# An antibody against a TrfB-related DNA-binding protein

Target, a TrfB-related DNA-binding protein from an unclassified Ideonella: MKMTEAQFDCIAELIRSKDPARQGARLVLLHDVPNAEAARSVGVTPQSVHRATKRFVEVHERLRRLYK

Starting antibody Fv, numbered sequentially along each chain: VH: QVQLVQSGGEVKKPGASVKVSCKASGYTGDFPGMSWVRQAPGQGLEWMGWINLLLDKTNYEQKFQGRVTMTTDTSTGTAYMELRSLTSDDTAVYYCARRRIIRRTDIGPDDVEVWGQGTTVTVSS VL: DIQLTQSPDSLAVSLGERATINCKSSQSLSDDDDGIDQLAWYQQKPGQPPKLLIYWASKRASGVPDRFSGSGSGTDFTLTISSLQAEDVAVYYCQQEYILPYTFGGGTKVDIK

In silico complex, binder last:
Amino acid sequence: MKMTEAQFDCIAELIRSKDPARQGARLVLLHDVPNAEAARSVGVTPQSVHRATKRFVEVHERLRRLYK
Amino acid sequence: QVQLVQSGGEVKKPGASVKVSCKASGYTGDFPGMSWVRQAPGQGLEWMGWINLLLDKTNYEQKFQGRVTMTTDTSTGTAYMELRSLTSDDTAVYYCARRRIIRRTDIGPDDVEVWGQGTTVTVSS
Amino acid sequence: DIQLTQSPDSLAVSLGERATINCKSSQSLSDDDDGIDQLAWYQQKPGQPPKLLIYWASKRASGVPDRFSGSGSGTDFTLTISSLQAEDVAVYYCQQEYILPYTFGGGTKVDIK
């Protein structure tokens, strides 16, 4: 499930996501960048990007179900 | 195309510092960071550290912690690597390099990685 | 830190023959989420900066001849030059780009026999 830039920015604000992990998650979710490549690009661990991505997807799916 | 041009070679005495510059030309928006790599005469490549040009973040190899500072001047597109407390073991060619962000869908992207020409630093008494 | 061990340290190969270089990592370089091995191969000739040949273990960089190929996964990786040319005389390095610091292998010198 692909989220839009606007959805990403909204969720980032709600969960208080911060760079560099936020930018890593943005690369994965919005720009089709593989997880470890995103981690390399922003200078964090692959696990940090994975955790951030999971948080975004989880919130996105909850919101989708609530606002159908 | 991105190009990286480094400052000229330097001769230093033990205990001094050196500051190597690396100027980027061309579009760098897809190249988020700058790596610094050195190579002593007749030896292999040694990764020194990395600076994120979009985020205020550096990562240094442990042996250089406390001796190295990597910075940028965004107004000129120039990155700097300063190495302090030099010894003869620091005699090497110092390179800067930038790597493109690669998407899963990229098919043979242009200029995946760009390197500077290298800067020779010689440390001798 | 992840250590990369290259073998052999040097090899001599006749023109047109296959050259094979190995790189072994102390830890897996495969990311469970994307399945990509963060291993790169470089070629370096005297007086020149390194040139990227292969990224993600098996993807050729732009402009790299198809006689260069990368294979392997996890901890064991191979660079193959299927038909060695005179211009391929160089030192070859692997680099892991998975976990900081992004370490290099010790290099493999390739010469013509």

Every verdict on binding comes from judging a modelled interface, so structures and outcomes alike are computed rather than measured.

## CDR-L3 at the target's R40

Q: What happens with E to M at position 97 of VL?

A: Predicted binding is unchanged. Glutamate lies against the target's R40, and methionine keeps that contact while adding a hydrogen bond involving the backbone. VH W50 gains R40 but leaves the target's S41 and V42, and VH L55 leaves the target's D19. Gains and losses may cancel, and the swap is not kept.

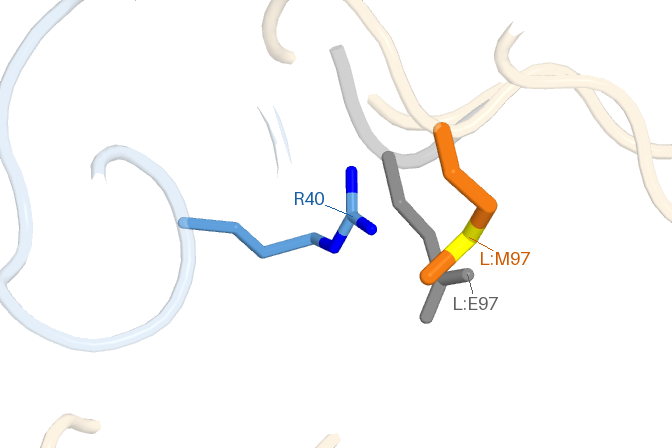
E to M at VL position 97 beside the target's R40, with the old side chain gray, the new one orange and target residues blue. These views use one predicted model apiece and draw its polar contacts as dashes; the text goes by what most predictions agree on, which may be fewer bonds.

## CDR-H3 and neighbouring loops

Q: How does the starting design take R to Y at position 100 of VH?

A: Predicted binding is greatly reduced. VH R100 makes a backbone hydrogen bond to the target's R40, whereas the tyrosine design has no reliable docked position. Tyrosine has the same backbone atoms, so the side chain may matter for shaping the loop.

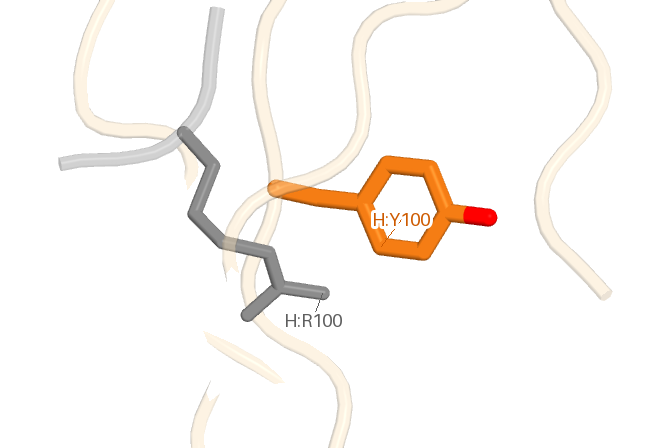
R to Y at VH position 100, laid onto the earlier pose, with no target residue close enough to draw.

Q: What about R to K at position 103 and R to H at position 104 of VH, with I to M at position 36 of VL?

A: Here predicted binding is sharply reduced, and the complex cannot be modelled with confidence. Originally VH R103 rests on the target's H31 and hydrogen bonds to its backbone. VH R104 pairs backbones with the target's D32 and, like VL I36, touches its P34. All three hold one target segment, but their effects cannot be separated.

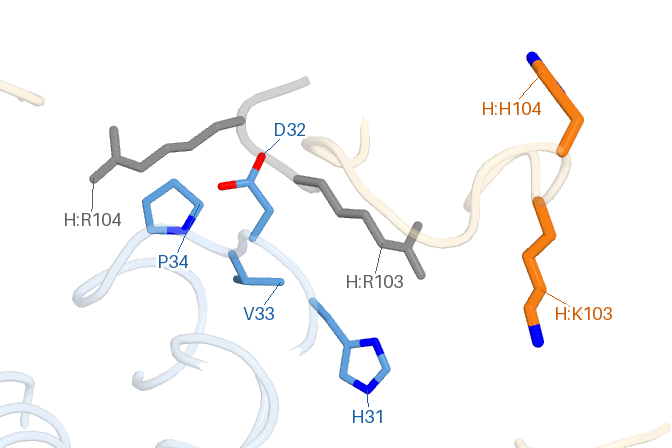
The swaps to VH K103 and H104, laid onto the earlier pose near the target's H31, D32, V33 and P34.

Q: Suppose we combine I to V at position 102 and R to Y at position 104 of VH with D to P at position 33 of VL?

A: Predicted binding is reduced by a wide margin, with no dependable pose. The original residues each make a hydrogen bond: VH I102 to the target's E37, VH R104 to its D32, and VL D33 to its H50. Proline lacks aspartate's polar side chain and restricts the backbone, though any of the swaps could be responsible.

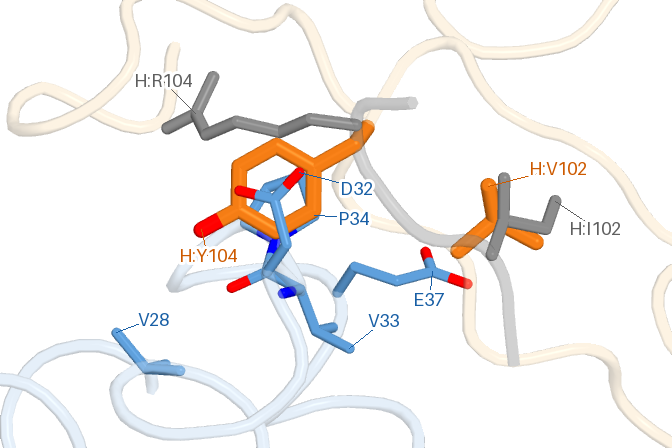
The swaps to VH V102 and Y104, laid onto the earlier pose near the target's D32, P34 and E37.

## CDR-L2 and CDR-L3

Q: In VL, what follows from W to M at position 56, L to Y at position 100 and Y to F at position 102?

A: This design's predicted binding is much reduced, and its placement is uncertain. VL W56 covers the target's P34 and hydrogen bonds to its E37, a dual role that methionine is poorly equipped to fill. VL L100 only grazes the target's G43, and VL Y102 meets its R40. Losing tryptophan is a plausible cause, but it is not tested alone.

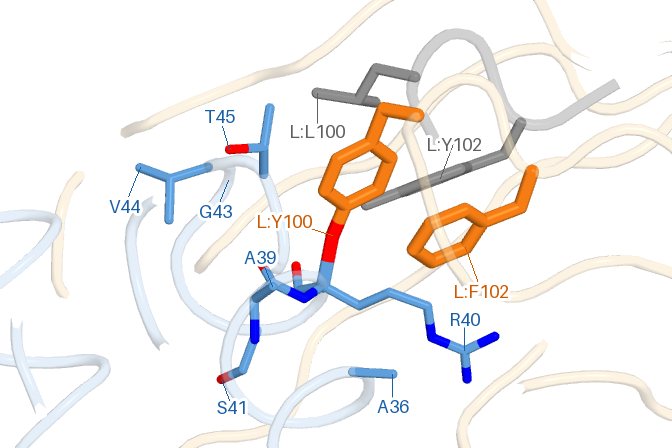
The swaps to VL Y100 and F102 near the target's R40, S41 and G43.

Q: And Y to D at position 102 of VL, by itself?

A: It leaves predicted binding about the same. Aspartate still touches the target's R40 and adds a salt bridge. VL I99 and L100 gain contact with the target's P46 and G43, while VH K57 and R99 lose its P20 and R40. A new charge pair need not bring a net gain, perhaps because charged groups must shed water to meet. The starting design remains the best design so far.

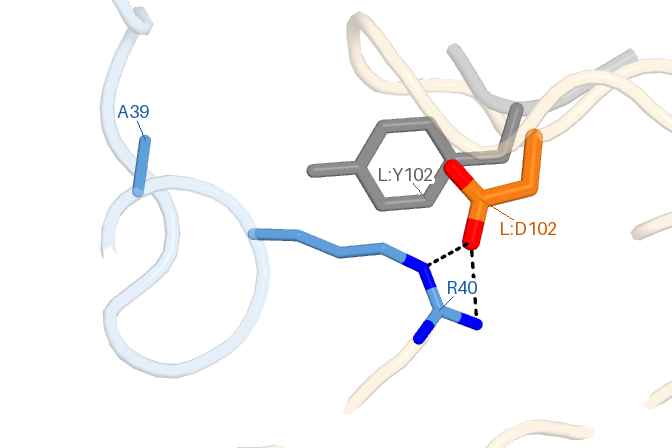
Y to D at VL position 102 beside the target's A39 and R40.

## CDR-H2 and CDR-H3

Q: What comes of L to Y at position 55, R to I at position 100 and R to H at position 104, all in VH?

A: A large reduction in predicted binding, with no trustworthy pose. VH L55 normally sits against the target's D19 and P20, where tyrosine would need more room. The design also removes the arginines whose backbones bond to the target's R40 and D32. It fits the earlier sensitivity of VH position 100 without isolating it.

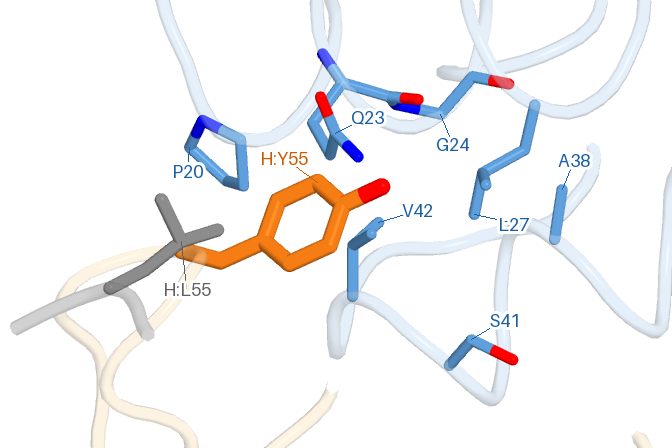
L to Y at VH position 55, laid onto the earlier pose near the target's P20, Q23 and V42.

Q: What does R to Q at position 103 of VH do alone?

A: Predicted binding is reduced. Glutamine keeps the hydrogen bond to the backbone of the target's H31 but no longer rests against that residue, and a new contact between VL L100 and the target's G43 does not compensate. Arginine's length and flat, charged tip seem to contribute beyond the hydrogen bond.

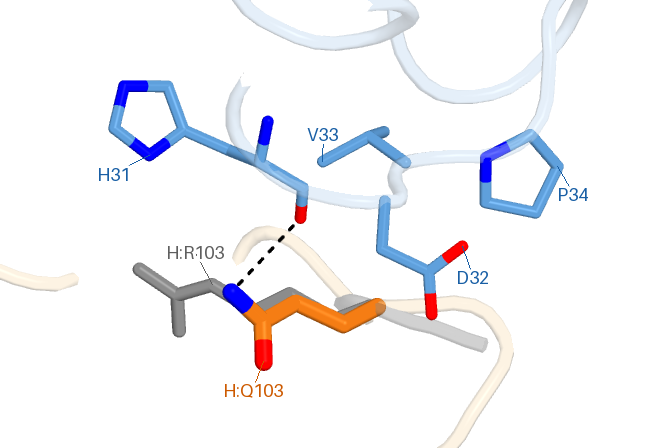
R to Q at VH position 103 near the target's H31, D32, V33 and P34.

Q: How does VH fare with K to Y at position 57, I to D at position 102 and R to S at position 103?

A: Predicted binding is heavily reduced, and no convincing complex emerges. The original residues contact the target's P20, E37 and H31, respectively. Aspartate would put a negative charge near E37, and serine has far less reach toward H31 than arginine. Either could hurt, as could the tyrosine.

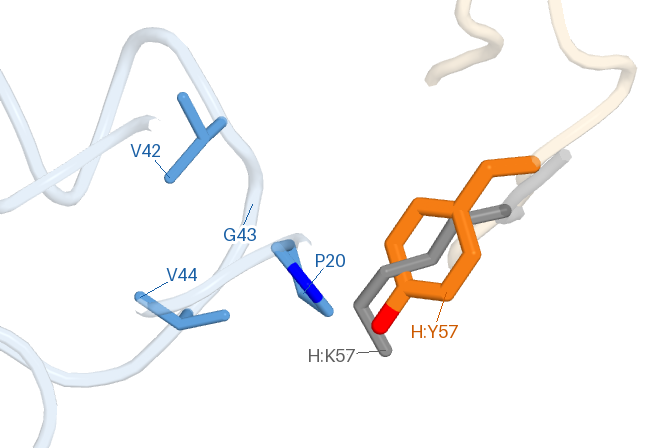
K to Y at VH position 57, laid onto the earlier pose near the target's P20, V42 and G43.

Q: What is the effect of I to T at position 102 of VH?

A: Predicted binding is greatly reduced, although the backbone hydrogen bond to the target's E37 survives. The losses lie elsewhere: VH K57 leaves the target's P20, VH I101 leaves its L27, and VH R103 loses the bond to its H31. Isoleucine's nonpolar bulk may help position the loop. None of the swaps up to here is carried forward.

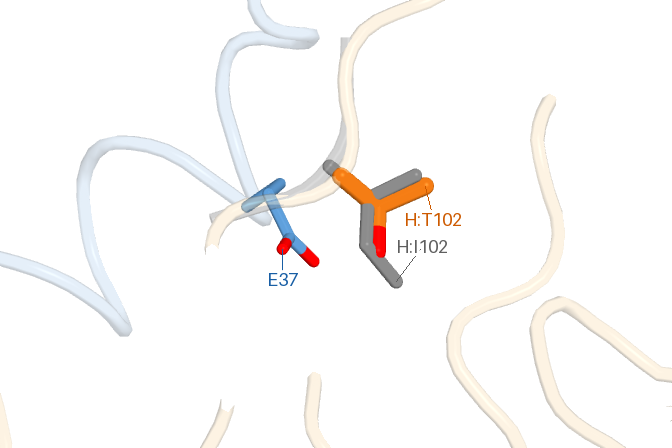
I to T at VH position 102 beside the target's E37.

## The light-chain loops and their heavy-chain partners

Q: What happens with D to F at position 31 of VL?

A: Predicted binding is improved. Aspartate hydrogen bonds to the target's N35 and touches A36, whereas phenylalanine lies against its P46, Q47 and H50. Aromatic rings stack well on proline and histidine, which may explain the gain. The pose shifts, separating VH W50, VH K57 and VL D33 from the target's S41, P20 and N35, respectively. This becomes the best design so far.

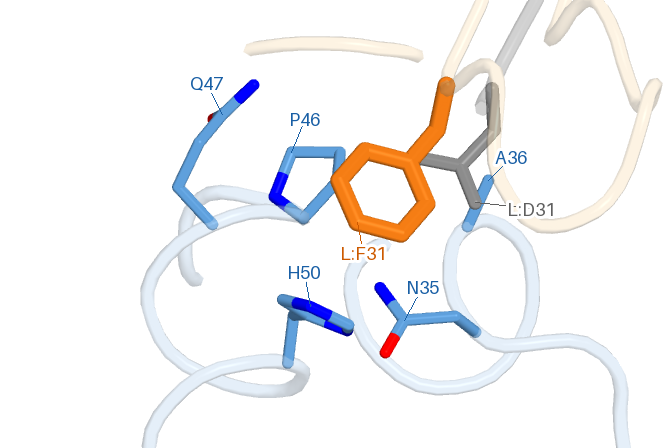
D to F at VL position 31 among the target's N35, A36, P46, Q47 and H50.

Q: With VL F31 in place, what does E to M at position 97 of VL do?

A: This time predicted binding is strongly reduced. Glutamate has no consistent target contact in the shifted pose, while methionine touches the target's R40 and makes a backbone hydrogen bond to it. These contacts do not explain the drop. A swap that is neutral in one design can be costly in another, and glutamate stays.

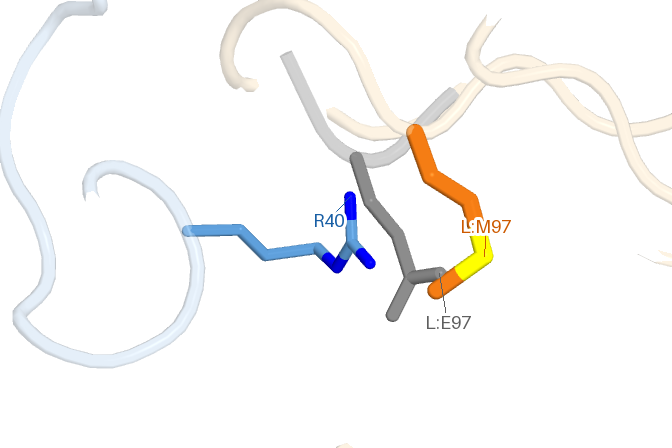
E to M at VL position 97 beside the target's R40.

Q: What about K to R at position 57 and I to V at position 101 of VH, with Q to M at position 38 of VL?

A: Together they give improved predicted binding. VH K57 and VL Q38 have no stable target contacts beforehand. Now VH R57 reaches the target's P20, and VL M38 lies along its A36, E37 and R40. VH V101 touches the target's L27 as well as V33, where isoleucine meets only V33. VH W50 and VL Y98 also regain the target's S41 and A36.

Closer packing across the interface is a likely reason, though no single swap can claim the credit. All three join VL F31 in the best design so far.

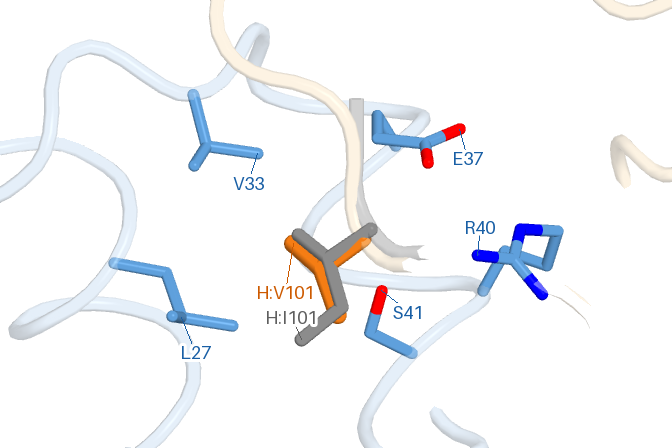
I to V at VH position 101 near the target's L27, V33, E37, R40 and S41.

## CDR-H1 and the rim

Q: What follows from F to I at position 31 and G to P at position 33 of VH, with K to R at position 59 of VL?

A: Predicted binding is essentially unchanged. None of the old residues holds the target, and among the new ones only proline brushes its S41. VH W50 and L55 lose contact with the target's S41 and P20 at no evident cost. The swaps are set aside.

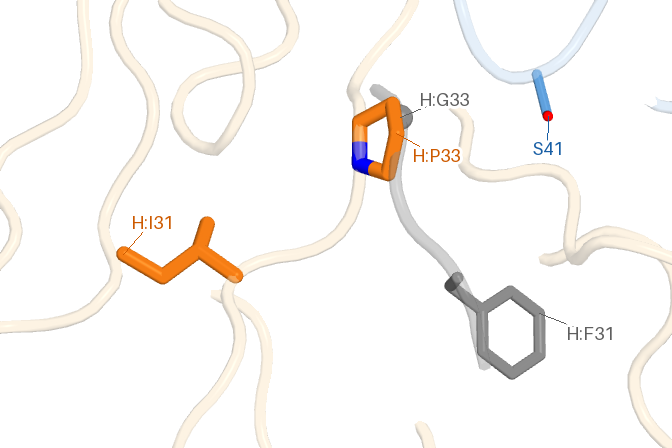
The swaps to VH I31 and P33, with the target's S41.

Q: And F to I at position 31 of VH alone?

A: Again, predicted binding holds level. Neither side chain makes lasting contact with the target, so trading a ring for a branched nonpolar group probably leaves the interface undisturbed.

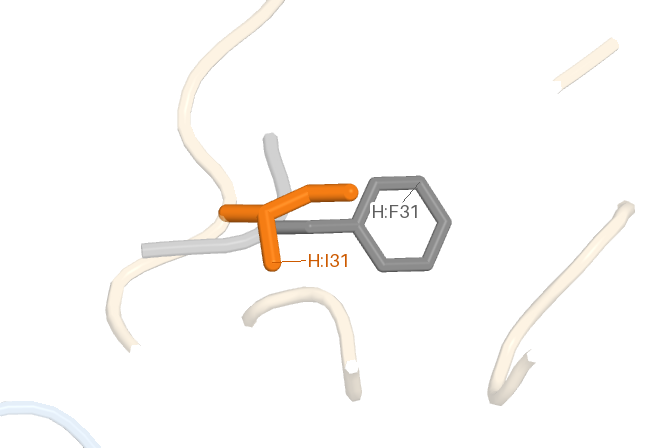
F to I at VH position 31, with no target residue close enough to draw.

Q: How about M to L at position 34 of VH?

A: There is no appreciable change in predicted binding. Both residues are nonpolar and similar in size, and neither engages the target. This swap is not kept either.

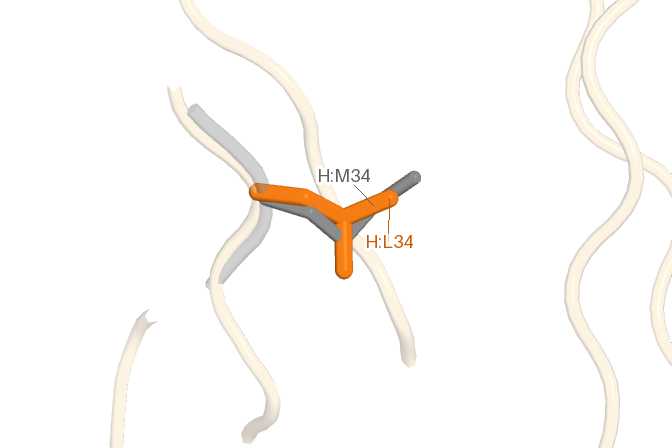
M to L at VH position 34, with no target residue near enough to show.

Q: What if VH takes G to P at position 33, L to S at position 53 and T to S at position 105?

A: Predicted binding stays about where it is. VH S105 makes a backbone hydrogen bond to the target's D32, which threonine only skims. VH P33 just reaches the target's S41 while VH W50 loses it, and VH position 53 has no firm contact either way. These small changes may offset one another.

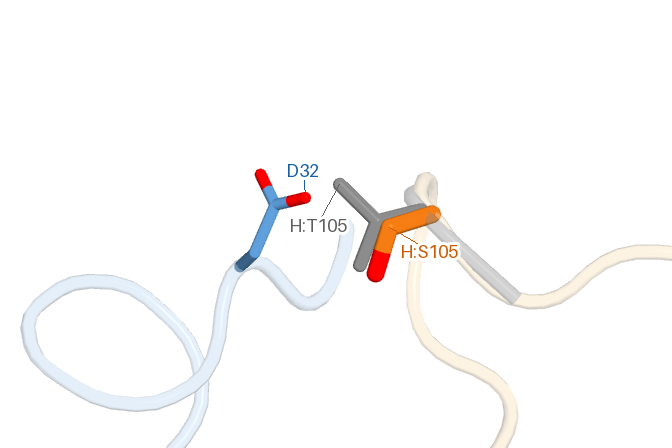
T to S at VH position 105 beside the target's D32.

Q: What does G to P at position 33 of VH do by itself?

A: Predicted binding is unchanged. Glycine makes no steady contact, and proline only grazes the target's S41. The loop appears to tolerate the stiffer residue without benefiting, so glycine stays.

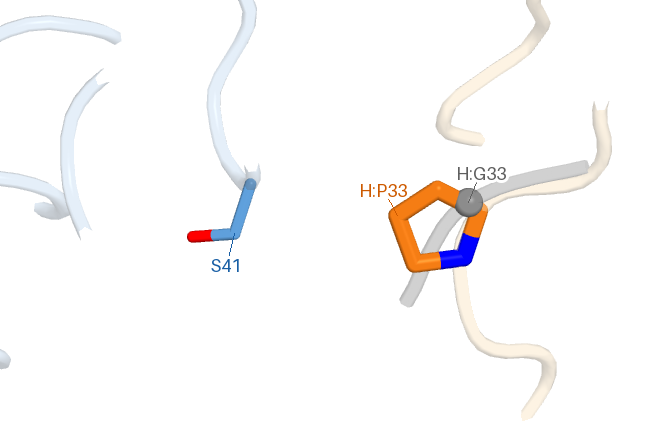
G to P at VH position 33 beside the target's S41.

## The whole interface

The best design overall carries VL F31, VL M38, VH R57 and VH V101. Its predicted binding is greatly improved over the start, and its interface is modelled with confidence.

Its sequence: VH: QVQLVQSGGEVKKPGASVKVSCKASGYTGDFPGMSWVRQAPGQGLEWMGWINLLLDRTNYEQKFQGRVTMTTDTSTGTAYMELRSLTSDDTAVYYCARRRVIRRTDIGPDDVEVWGQGTTVTVSS VL: DIQLTQSPDSLAVSLGERATINCKSSQSLSFDDDGIDMLAWYQQKPGQPPKLLIYWASKRASGVPDRFSGSGSGTDFTLTISSLQAEDVAVYYCQQEYILPYTFGGGTKVDIK

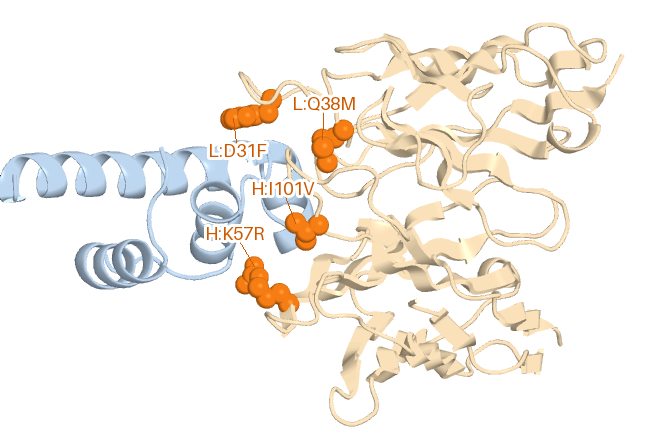
The whole final complex, with the target pale blue, the binder pale orange and side chains that differ from the start as orange spheres.

The predictions favor a binder that holds the target from H31 to S41 with CDR-H3, largely through backbone hydrogen bonds. That loop does best with arginine at VH positions 100 and 103 and nonpolar isoleucine at 102. VH R104 also stays against the target's D32 and P34, though it is never swapped alone.

The clearest single gain is an aromatic ring at VL position 31, facing the target's P46, Q47 and H50. As a group, the predictions also favor flexible, nonpolar VL M38 along the target's A36, E37 and R40, compact VH V101 against its L27 and V33, and long VH R57 at its P20. VL W56 and D34 retain hydrogen bonds around the target's N35 to E37, while VH W50 and L55 cover its V42.

The predictions argue against tyrosine at VH position 100, threonine at 102, glutamine at 103, and methionine at VL position 97 once VL F31 is present. An added salt bridge to the target's R40 and the swaps tried in CDR-H1 offer no predicted gain.